# Nanobody design against a bacterial Activator of Hsp90 ATPase homologue 1/2-like C-terminal domain-containing protein

Target sequence: MKGNLQFDFLVDKDNNTLTIVREFNAERQLVWDCYTKLEFLDKWFAPKPFTTKTKSMDFKNGGHWHYAMIDPEGPEYWGYTEYYDVNPIDYYRSIDSFCDSEGTINQELPTANWKVTFTDKGENAIVTTVVSYDSLNELEAVINMGMEEGMLSTLEKLDELLVALKK

Starting nanobody, numbered sequentially rather than by an antibody scheme: DVQLVESGGGLVQPGGSLRLSCAASESNSFILVMAWYRQGPGEQRELVAVISFHRGPGYADSVKGRFTISRDNAKNMVYLLMSNLRPEDTAVYYCNRNGFGPWGQGTQVTVSS

Computed backbone of the complex, before any changes:
């Protein structure tokens, strides 16, 4: 049963960061796999009603994830993630960029810097996600665009996936 | 189906300001990305500004420091605040979901001394 699973959305305006703390009713290894393997990411990463389509992925230091979030009505929103500081089952860092369907990163557009950390809580796992922005204006802009709503939507999809995987 | 309607254009002197508005018809839909584009006479449409729910706002080099993209979730509106306008900013401005059609009619901005 889900019980009282932690979810915190913490804004740090002094350091221009968002911290999302989320408890999952699953072992750390399984949650790590869901964040790092395309067959799982494709099932949960995009907020409702969008879906995820991976074009290519190589999860390692210096590796990448080229993906789209697909609108049910057709539009595709492409992203390119570059992985670094990968410490298996513990944490990783990444830079997420705007790109086209061929994987060409738009160098004029901003990136987002992510650190995703996985810790144990008994039989459960906690994922701590820190997203860093270059300025307070950028931080406030994503909050006003719906960052908390989007993250909650995606993480609820991950809950559903984890239930299905444990059967 | 999302319809995007641009407004707020007009004639302005160099150094002036305008705020463009983009109204989205589906108030209950989650918006991943919204962008402003512009098209000058005889030119191709170019990206001016973009905002997403997880990446900070981005701007073309030609408008950095002068233009600000923002969203008002309560009104389901996306704005482009343009300041210190220059004659080369003259164009039809369009809002769009990151270049994916269909395109609206746009709103004309003319900067003329």
């Amino acid at each position: 049963m889900k019980g009282n699973l932690q979810f915190d959305f913490l804004v740090d305006k002094d350091n221009n960061t968002l911290t999302i703390v989320r408890e999952f009713n699953a072992e750390r290894q399984l949650v790590w796999d869901c964040y790092t393997k395309l067959e799982f990411l494709d099932k949960w990463f995009a907020p409702k009603p969008f879906t995820t389509k991976t074009k290519s992925m190589d999860f390692k230091n210096g590796g990448h994830w080229h993906y789209a979030m697909i609108d049910p009505e057709g539009p595709e929103y492409w992203g390119y993630t570059e992985y670094y500081d990968v410490n298996p089952i513990d944490y990783y860092r990444s830079i997420d960029s705007f790109c086209d369907s061929e994987g060409t990163i738009n160098q004029e557009l901003p990136t987002a810097n992510w650190k995703v950390t996985f810790t144990d809580k008994g039989e459960n796992a906690i994922v701590t996600t820190v997203v860093s922005y270059d300025s307070l204006n950028e931080l406030e802009a994503v909050i006003n665009m719906g960052m908390e709503e989007g993250m909650l939507s995606t993480l609820e999809k991950l809950d559903e996936l984890l239930v299905a995987l444990k059967k | 189906d999302v319809q995007l309607v641009e407004s707020g254009g007009g004639l302005v002197q160099p150094g002036g300001s305008l705020r463009l508005s983009c109204a989205a018809s589906e108030s209950n839909s989650f918006i991943l990305v919204m962008a402003w584009y512009r098209q000058g006479p005889g030119e191709q449409r170019e990206l001016v500004a973009v905002i997403s729910f997880h990446r900070g706002p981005g701007y073309a080099d030609s408008v950095k420091g002068r233009f600000t993209i923002s969203r008002d979730n309560a009104k389901n509106m996306v704005y482009l605040l343009m300041s210190n306008l220059r004659p080369e900013d003259t164009a039809v401005y369009y809002c769009n979901r990151n270049g994916f059609g269909p395109w609206g009619q746009g709103t004309q901005v003319t900067v003329s001394s």

All structures and outcomes here were computed, and none was confirmed by experiment.

## Around target F98 and L109

Trial 1 made the change G58E in CDR2 of the starting design and gave a large predicted loss. Binder G58 had only grazed the target loop at L109 and P110. The glutamate variant could not be placed on the target with confidence, so its contacts are unknown. A charged side chain may have fitted poorly beside this nonpolar loop, or the nanobody backbone may have needed glycine.

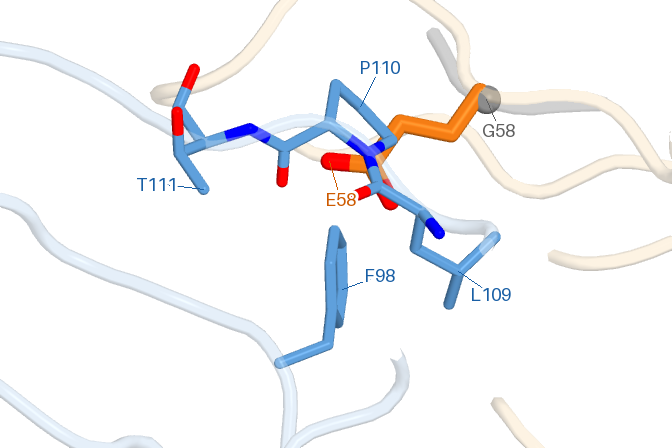
G58E laid onto the earlier design's pose near target F98, L109, P110 and T111, with the old side chain gray, the new one orange and target residues blue. In every panel, a dashed line is a polar contact in that particular model; the description keeps to bonds found in a majority of the models.

In trial 2, N98F in CDR3 increased predicted affinity. The asparagine had made only glancing contact with target Y77 and F98, whereas the new phenylalanine rested against the target's own F98 and L109. An aromatic ring probably covered this hydrophobic patch better than a small amide could. Binder F100 also reached target Y77, although binder R97 lost its packing there and binder S52 left target F98. The N98F design became the incumbent.

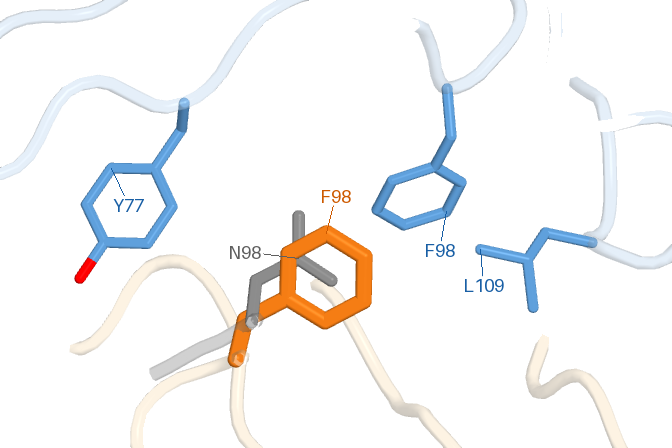
N98F in the binder, with target Y77, F98 and L109.

## CDR1 and neighbouring contacts

Trial 3 introduced F30I in CDR1, and the modelled interaction got weaker. Binder F30 had stretched from target P47 across to G146 and to the helix residues E149 and G150. Isoleucine kept only P47. Glycines leave the target backbone exposed, and a flat ring probably lay along that surface better than a shorter, branched side chain.

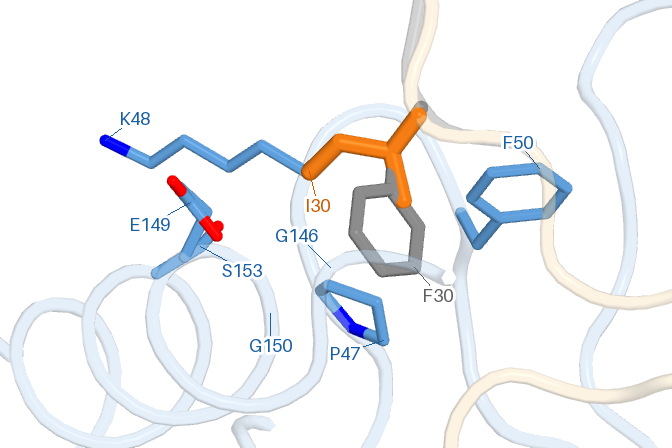
F30I, with target residues including P47, G146, E149 and G150.

Trial 4 combined V33G in CDR1 with I51T in CDR2, a pair predicted to be severely damaging. Binder V33 had leaned on target Y77 and F98, and glycine made no lasting contact. Binder I51 had touched target A141 and M145, and threonine kept only M145. Binder F30 also came away from target P47, E149 and G150. A more flexible backbone at 33 or a smaller, more polar residue at 51 could have been responsible, but the trial did not separate them.

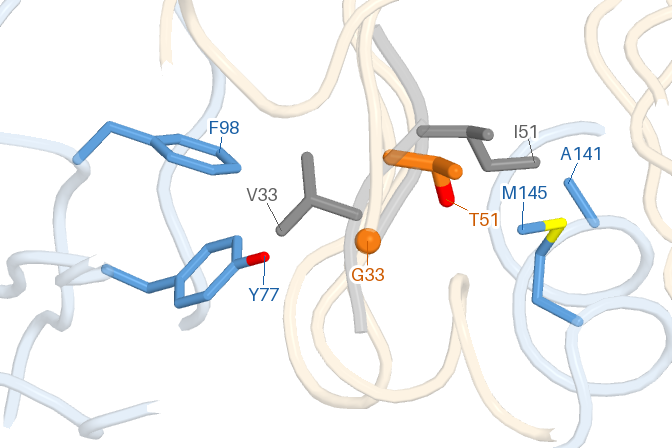
V33G and I51T, with target Y77, F98, A141 and M145.

F100Q in CDR3, the change in trial 5, was predicted to be tolerated. Binder F100 had lain along target P75, E76 and Y77. Glutamine stayed against P75 and Y77 and formed a hydrogen bond to the backbone of E76, which may have compensated for the missing ring. With no clear gain, the incumbent kept F100.

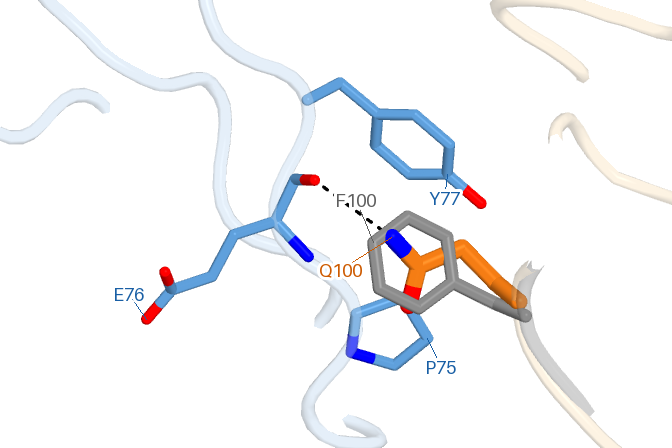
F100Q, with target P75, E76 and Y77.

With L32W in CDR1, trial 6 sharply decreased predicted affinity. Binder L32 had nestled among target P47, F50, M69 and Y77. Tryptophan retained P47 and F50 but lost M69 and Y77, while binder F30 slipped off target E149 and G150. The indole was probably too bulky for the space and displaced the surrounding loop. A new salt bridge from binder R97 to target E73 did not make up the difference.

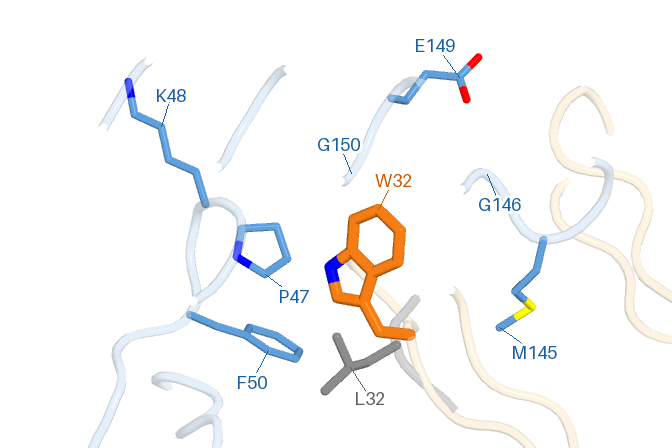
L32W, with target residues including P47, F50, E149 and G150.

Trial 7 placed a smaller aromatic at the same position, L32Y, and also produced a large predicted loss. Tyrosine held target F50, M69 and Y77 but gave up P47. Binder F30 again lost target E149 and G150, and framework L47 of the binder lost target L109. Neither ring reproduced the leucine's contacts, which suggested that this hydrophobic site selected for shape as well as chemistry.

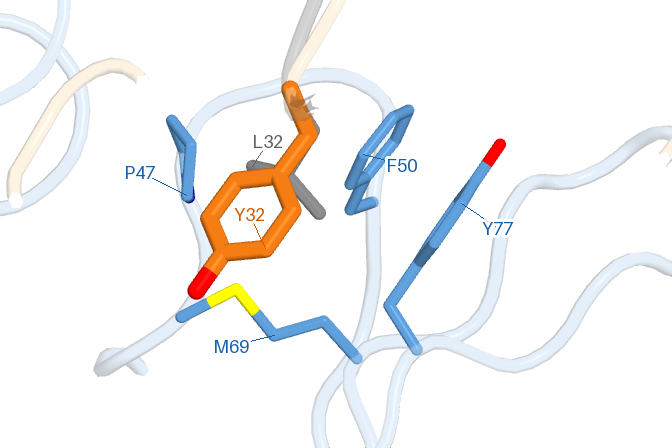
L32Y, with target P47, F50, M69 and Y77.

## The CDR2 loop

In trial 8, G56L made the modelled interaction much weaker. Binder G56 had sat lightly against target P110, T111, Y133, E138 and V142. Leucine made fuller contact with P110, Y133, E138 and V142, but other parts of the interface loosened: binder F30 lost target E149, binder I31 lost target M145, and binder V33 lost target F98. The added side chain may have wedged the partners apart or strained a loop shape that depended on glycine.

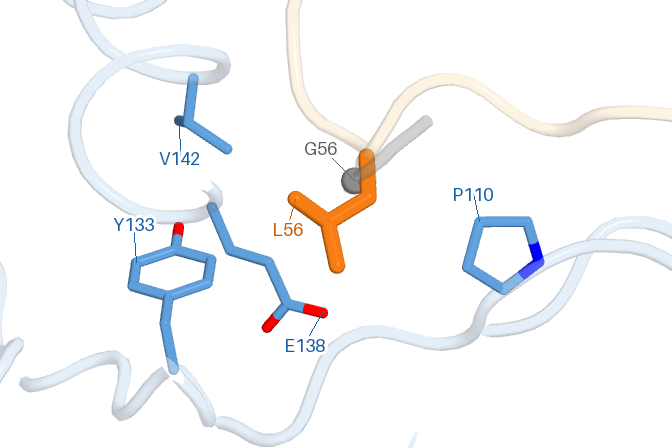
G56L, with target P110, Y133, E138 and V142.

Trial 9 made the change F53W, which was predicted to be advantageous. Binder F53 had occupied a hydrophobic site formed by target P47, M69, M147 and G150. Tryptophan preserved those contacts and extended to target M151. Methionine side chains are flexible and pair well with aromatic rings, so the larger indole probably filled available room. Although binder L47 lost contact with target L109, the design with N98F and F53W became the incumbent.

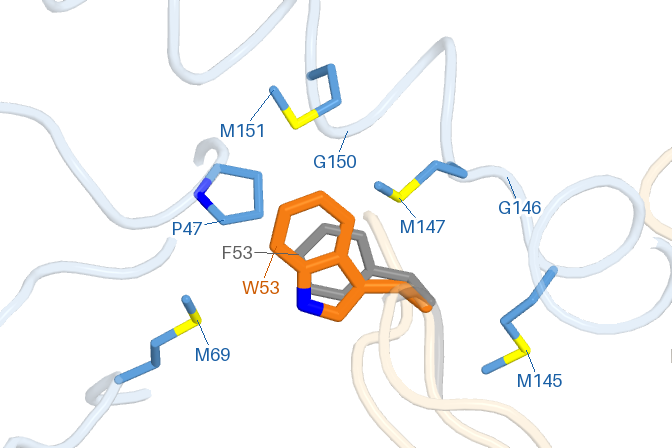
F53W, with target residues including P47, M69, M147, G150 and M151.

## The CDR1 and CDR3 edges

F30W, in trial 10, resulted in a predicted loss. Tryptophan kept the phenylalanine's contacts with target P47, G146, E149 and G150 and added target F50. Hydrogen bonds involving backbone atoms also appeared between binder D1 and target E73, and between binder N73 and target N144. These contacts did not explain the loss, and the incumbent retained F30.

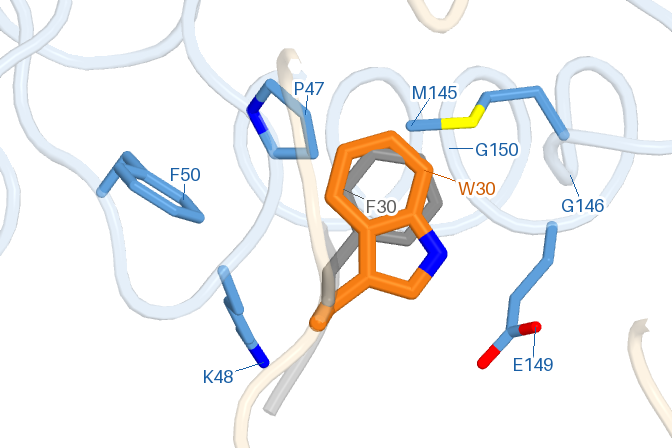
F30W, with target residues including P47, F50, G146, E149 and G150.

Trial 11 repeated F100Q, now alongside binder W53, and predicted affinity was essentially unchanged. As before, glutamine traded packing against target E76 for a hydrogen bond to its backbone while staying on P75 and Y77. This part of the target strand seemed to accept either kind of side chain. The change was not carried forward.

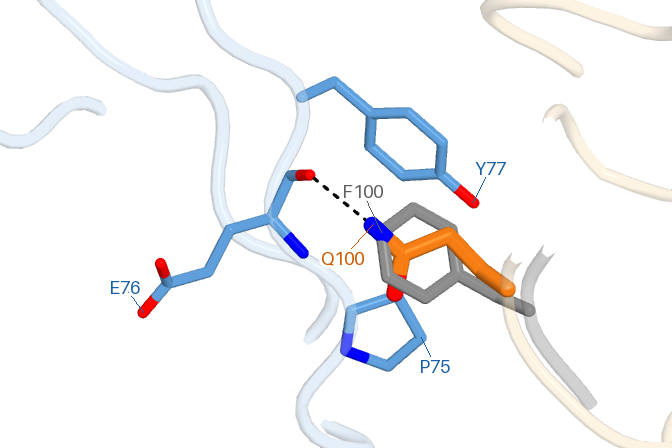
F100Q, with target P75, E76 and Y77.

Trial 12 removed a side chain with F30G, and predicted affinity decreased steeply. The phenylalanine's contacts with target P47, G146, E149 and G150 all disappeared, and binder F100 lost target Y77 as well. Glycine was more damaging than isoleucine or tryptophan had been. Together, these variants suggested that position 30 needed a substantial hydrophobic side chain, with phenylalanine the best fit among those tried.

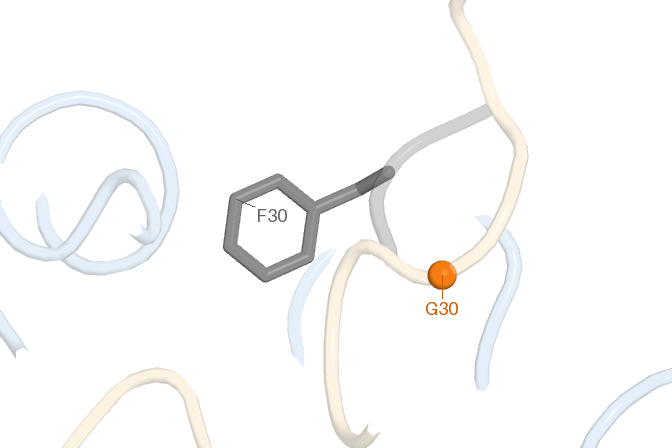
F30G, with the old binder laid onto the new pose and no target residue close enough to be drawn.

V33A was predicted to be tolerated in trial 13. Valine's packing against target Y77 and F98 gave way to faint contact between alanine and target Y77 and M145. Meanwhile, binder V50 reached target L109 and binder R97 formed a salt bridge with target E73. The valine's contacts therefore appeared dispensable, and their removal alone was unlikely to account for trial 4, where glycine or I51T remained possible causes. The incumbent kept V33.

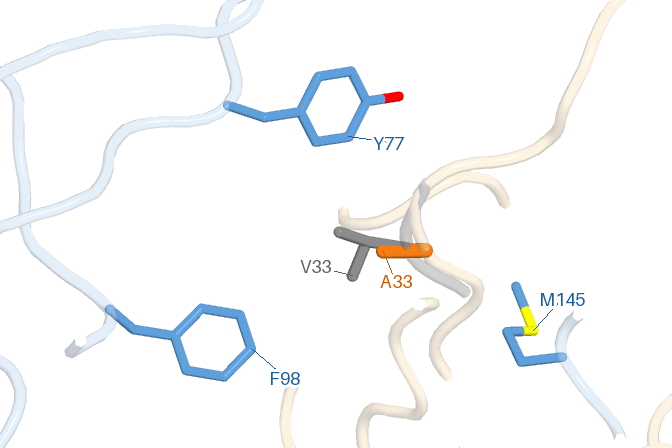
V33A, with target Y77, F98 and M145.

## Around target D96, Y133 and E138

Trial 14 applied G56L to the incumbent carrying W53 and again gave a large predicted loss. Leucine pressed against target P110, Y133, E138 and V142, which glycine had only brushed. Binder I31 and V33 once more lost target M145 and F98, respectively, and binder F30 lost target G150. The recurring pattern suggested that bulk at 56 disturbed the seating of CDR1.

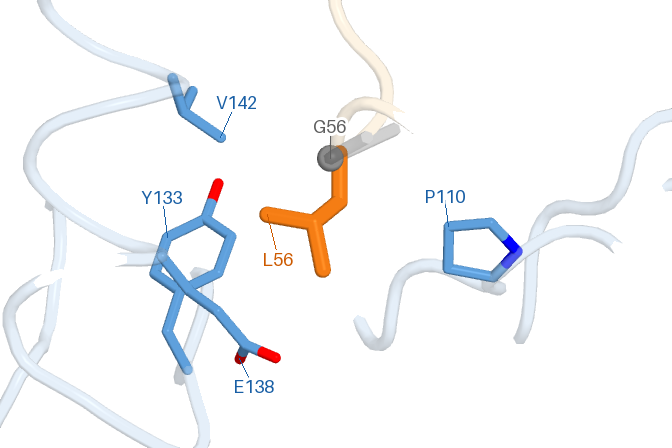
G56L, with target P110, Y133, E138 and V142.

Trial 15 paired H54Y with P57D, and the modelled interaction got stronger. Binder H54 had formed a hydrogen bond to target D96 and a backbone hydrogen bond to Y133, while resting against W114 and M147. Tyrosine kept all of these, added a hydrogen bond to target Y67, and made close contact with target M69 and D96. Its ring and hydroxyl seemed well matched to a hydrophobic site with polar partners within reach.

Binder P57 had lain against target E138 and A141. Aspartate kept A141 but placed a negative charge near E138, which would ordinarily be unfavorable. Elsewhere, binder V50 gained target L109 and P110, and binder I31 drew back from target M145. The contacts made tyrosine the more plausible source of the predicted gain, but neither change was tested alone. Both entered the incumbent.

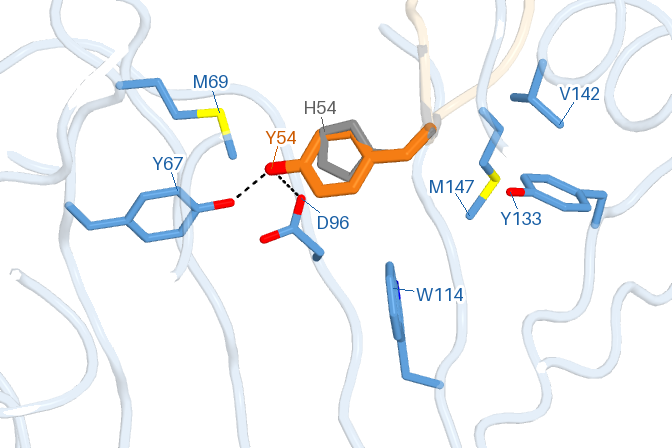
H54Y from the H54Y and P57D pair, with target residues including Y67, M69, D96, W114, Y133 and M147.

In trial 16, G56M was predicted to be severely damaging. Binder G56 had been just within reach of target P110, Y133, E138, A141 and V142, and the methionine variant yielded no reliable binding arrangement. Even an unbranched, flexible side chain was not accommodated. As with leucine, limited space or a backbone requirement for glycine was a likely cause.

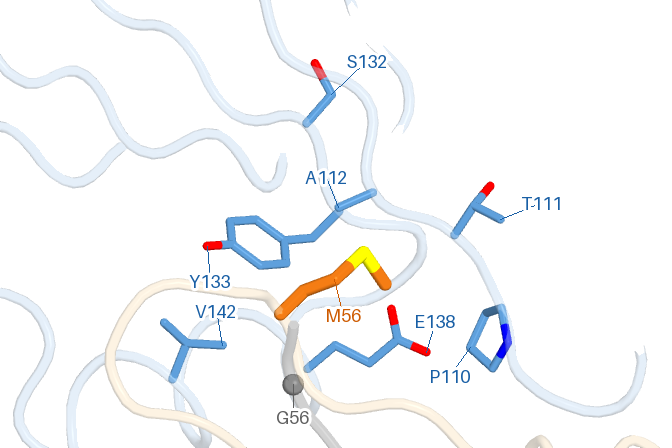
G56M, with target residues including P110, Y133, E138 and V142.

## Beside target M145

Trial 17 shortened a CDR1 side chain with I31V and left the modelled interaction about as strong as before. Both isoleucine and valine only skimmed target M145, and binder R71 lost its contact with target N144 without evident cost. Position 31 seemed to contribute little direct contact in this design, and the incumbent kept I31.

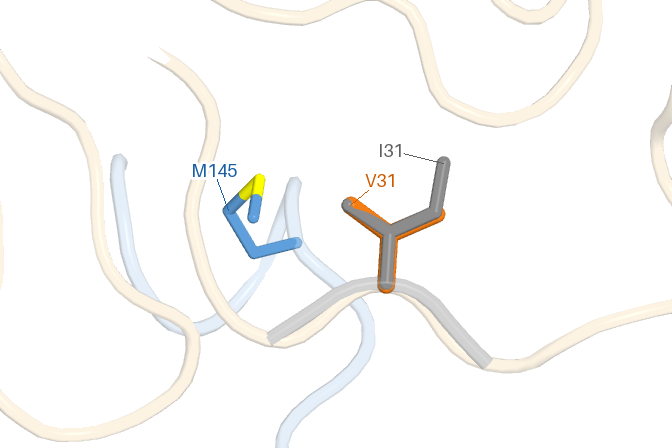
I31V, with target M145.

## The resulting interface

The best design overall came from trial 15 and carried F53W, H54Y, P57D and N98F. It showed a large predicted gain over the starting nanobody, and its interface was modelled with confidence.

Final nanobody: DVQLVESGGGLVQPGGSLRLSCAASESNSFILVMAWYRQGPGEQRELVAVISWYRGDGYADSVKGRFTISRDNAKNMVYLLMSNLRPEDTAVYYCNRFGFGPWGQGTQVTVSS

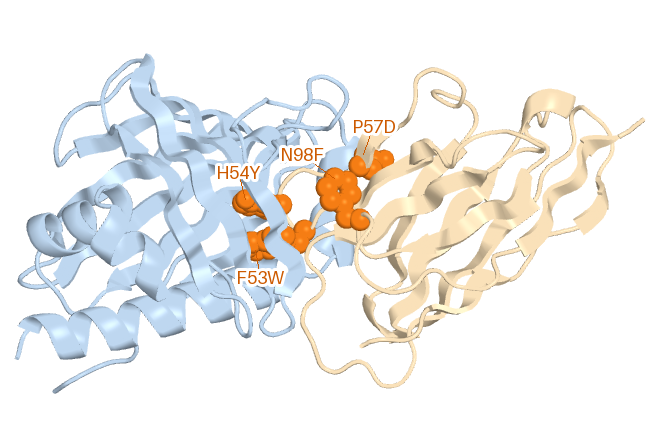
The whole final complex, with the target pale blue, the binder pale orange and the side chains that differ from the start as orange spheres.

The predictions favored aromatic side chains matched to the space at each site. Tryptophan suited binder position 53, among target P47, M69, M147 and M151, and phenylalanine suited binder position 98, against target Y77, F98 and L109. Binder position 30 did best with phenylalanine across target P47 and the G146 to G150 stretch, while position 32 preferred leucine between target F50, M69 and Y77.

On the polar side, the favored design used binder Y54 to hydrogen bond with target Y67 and D96, although its benefit was seen only together with D57. Binder R55 formed a salt bridge with target D96, and binder I51 lay against target A141 and M145, but neither was varied alone. There was more latitude at binder positions 31, 33 and 100, which accepted valine, alanine and glutamine, respectively.

The predictions argued against tyrosine or tryptophan at binder position 32, shrinking or enlarging F30, and combining V33G with I51T. They also favored keeping glycine at binder positions 56 and 58, where every replacement tried brought a large predicted loss.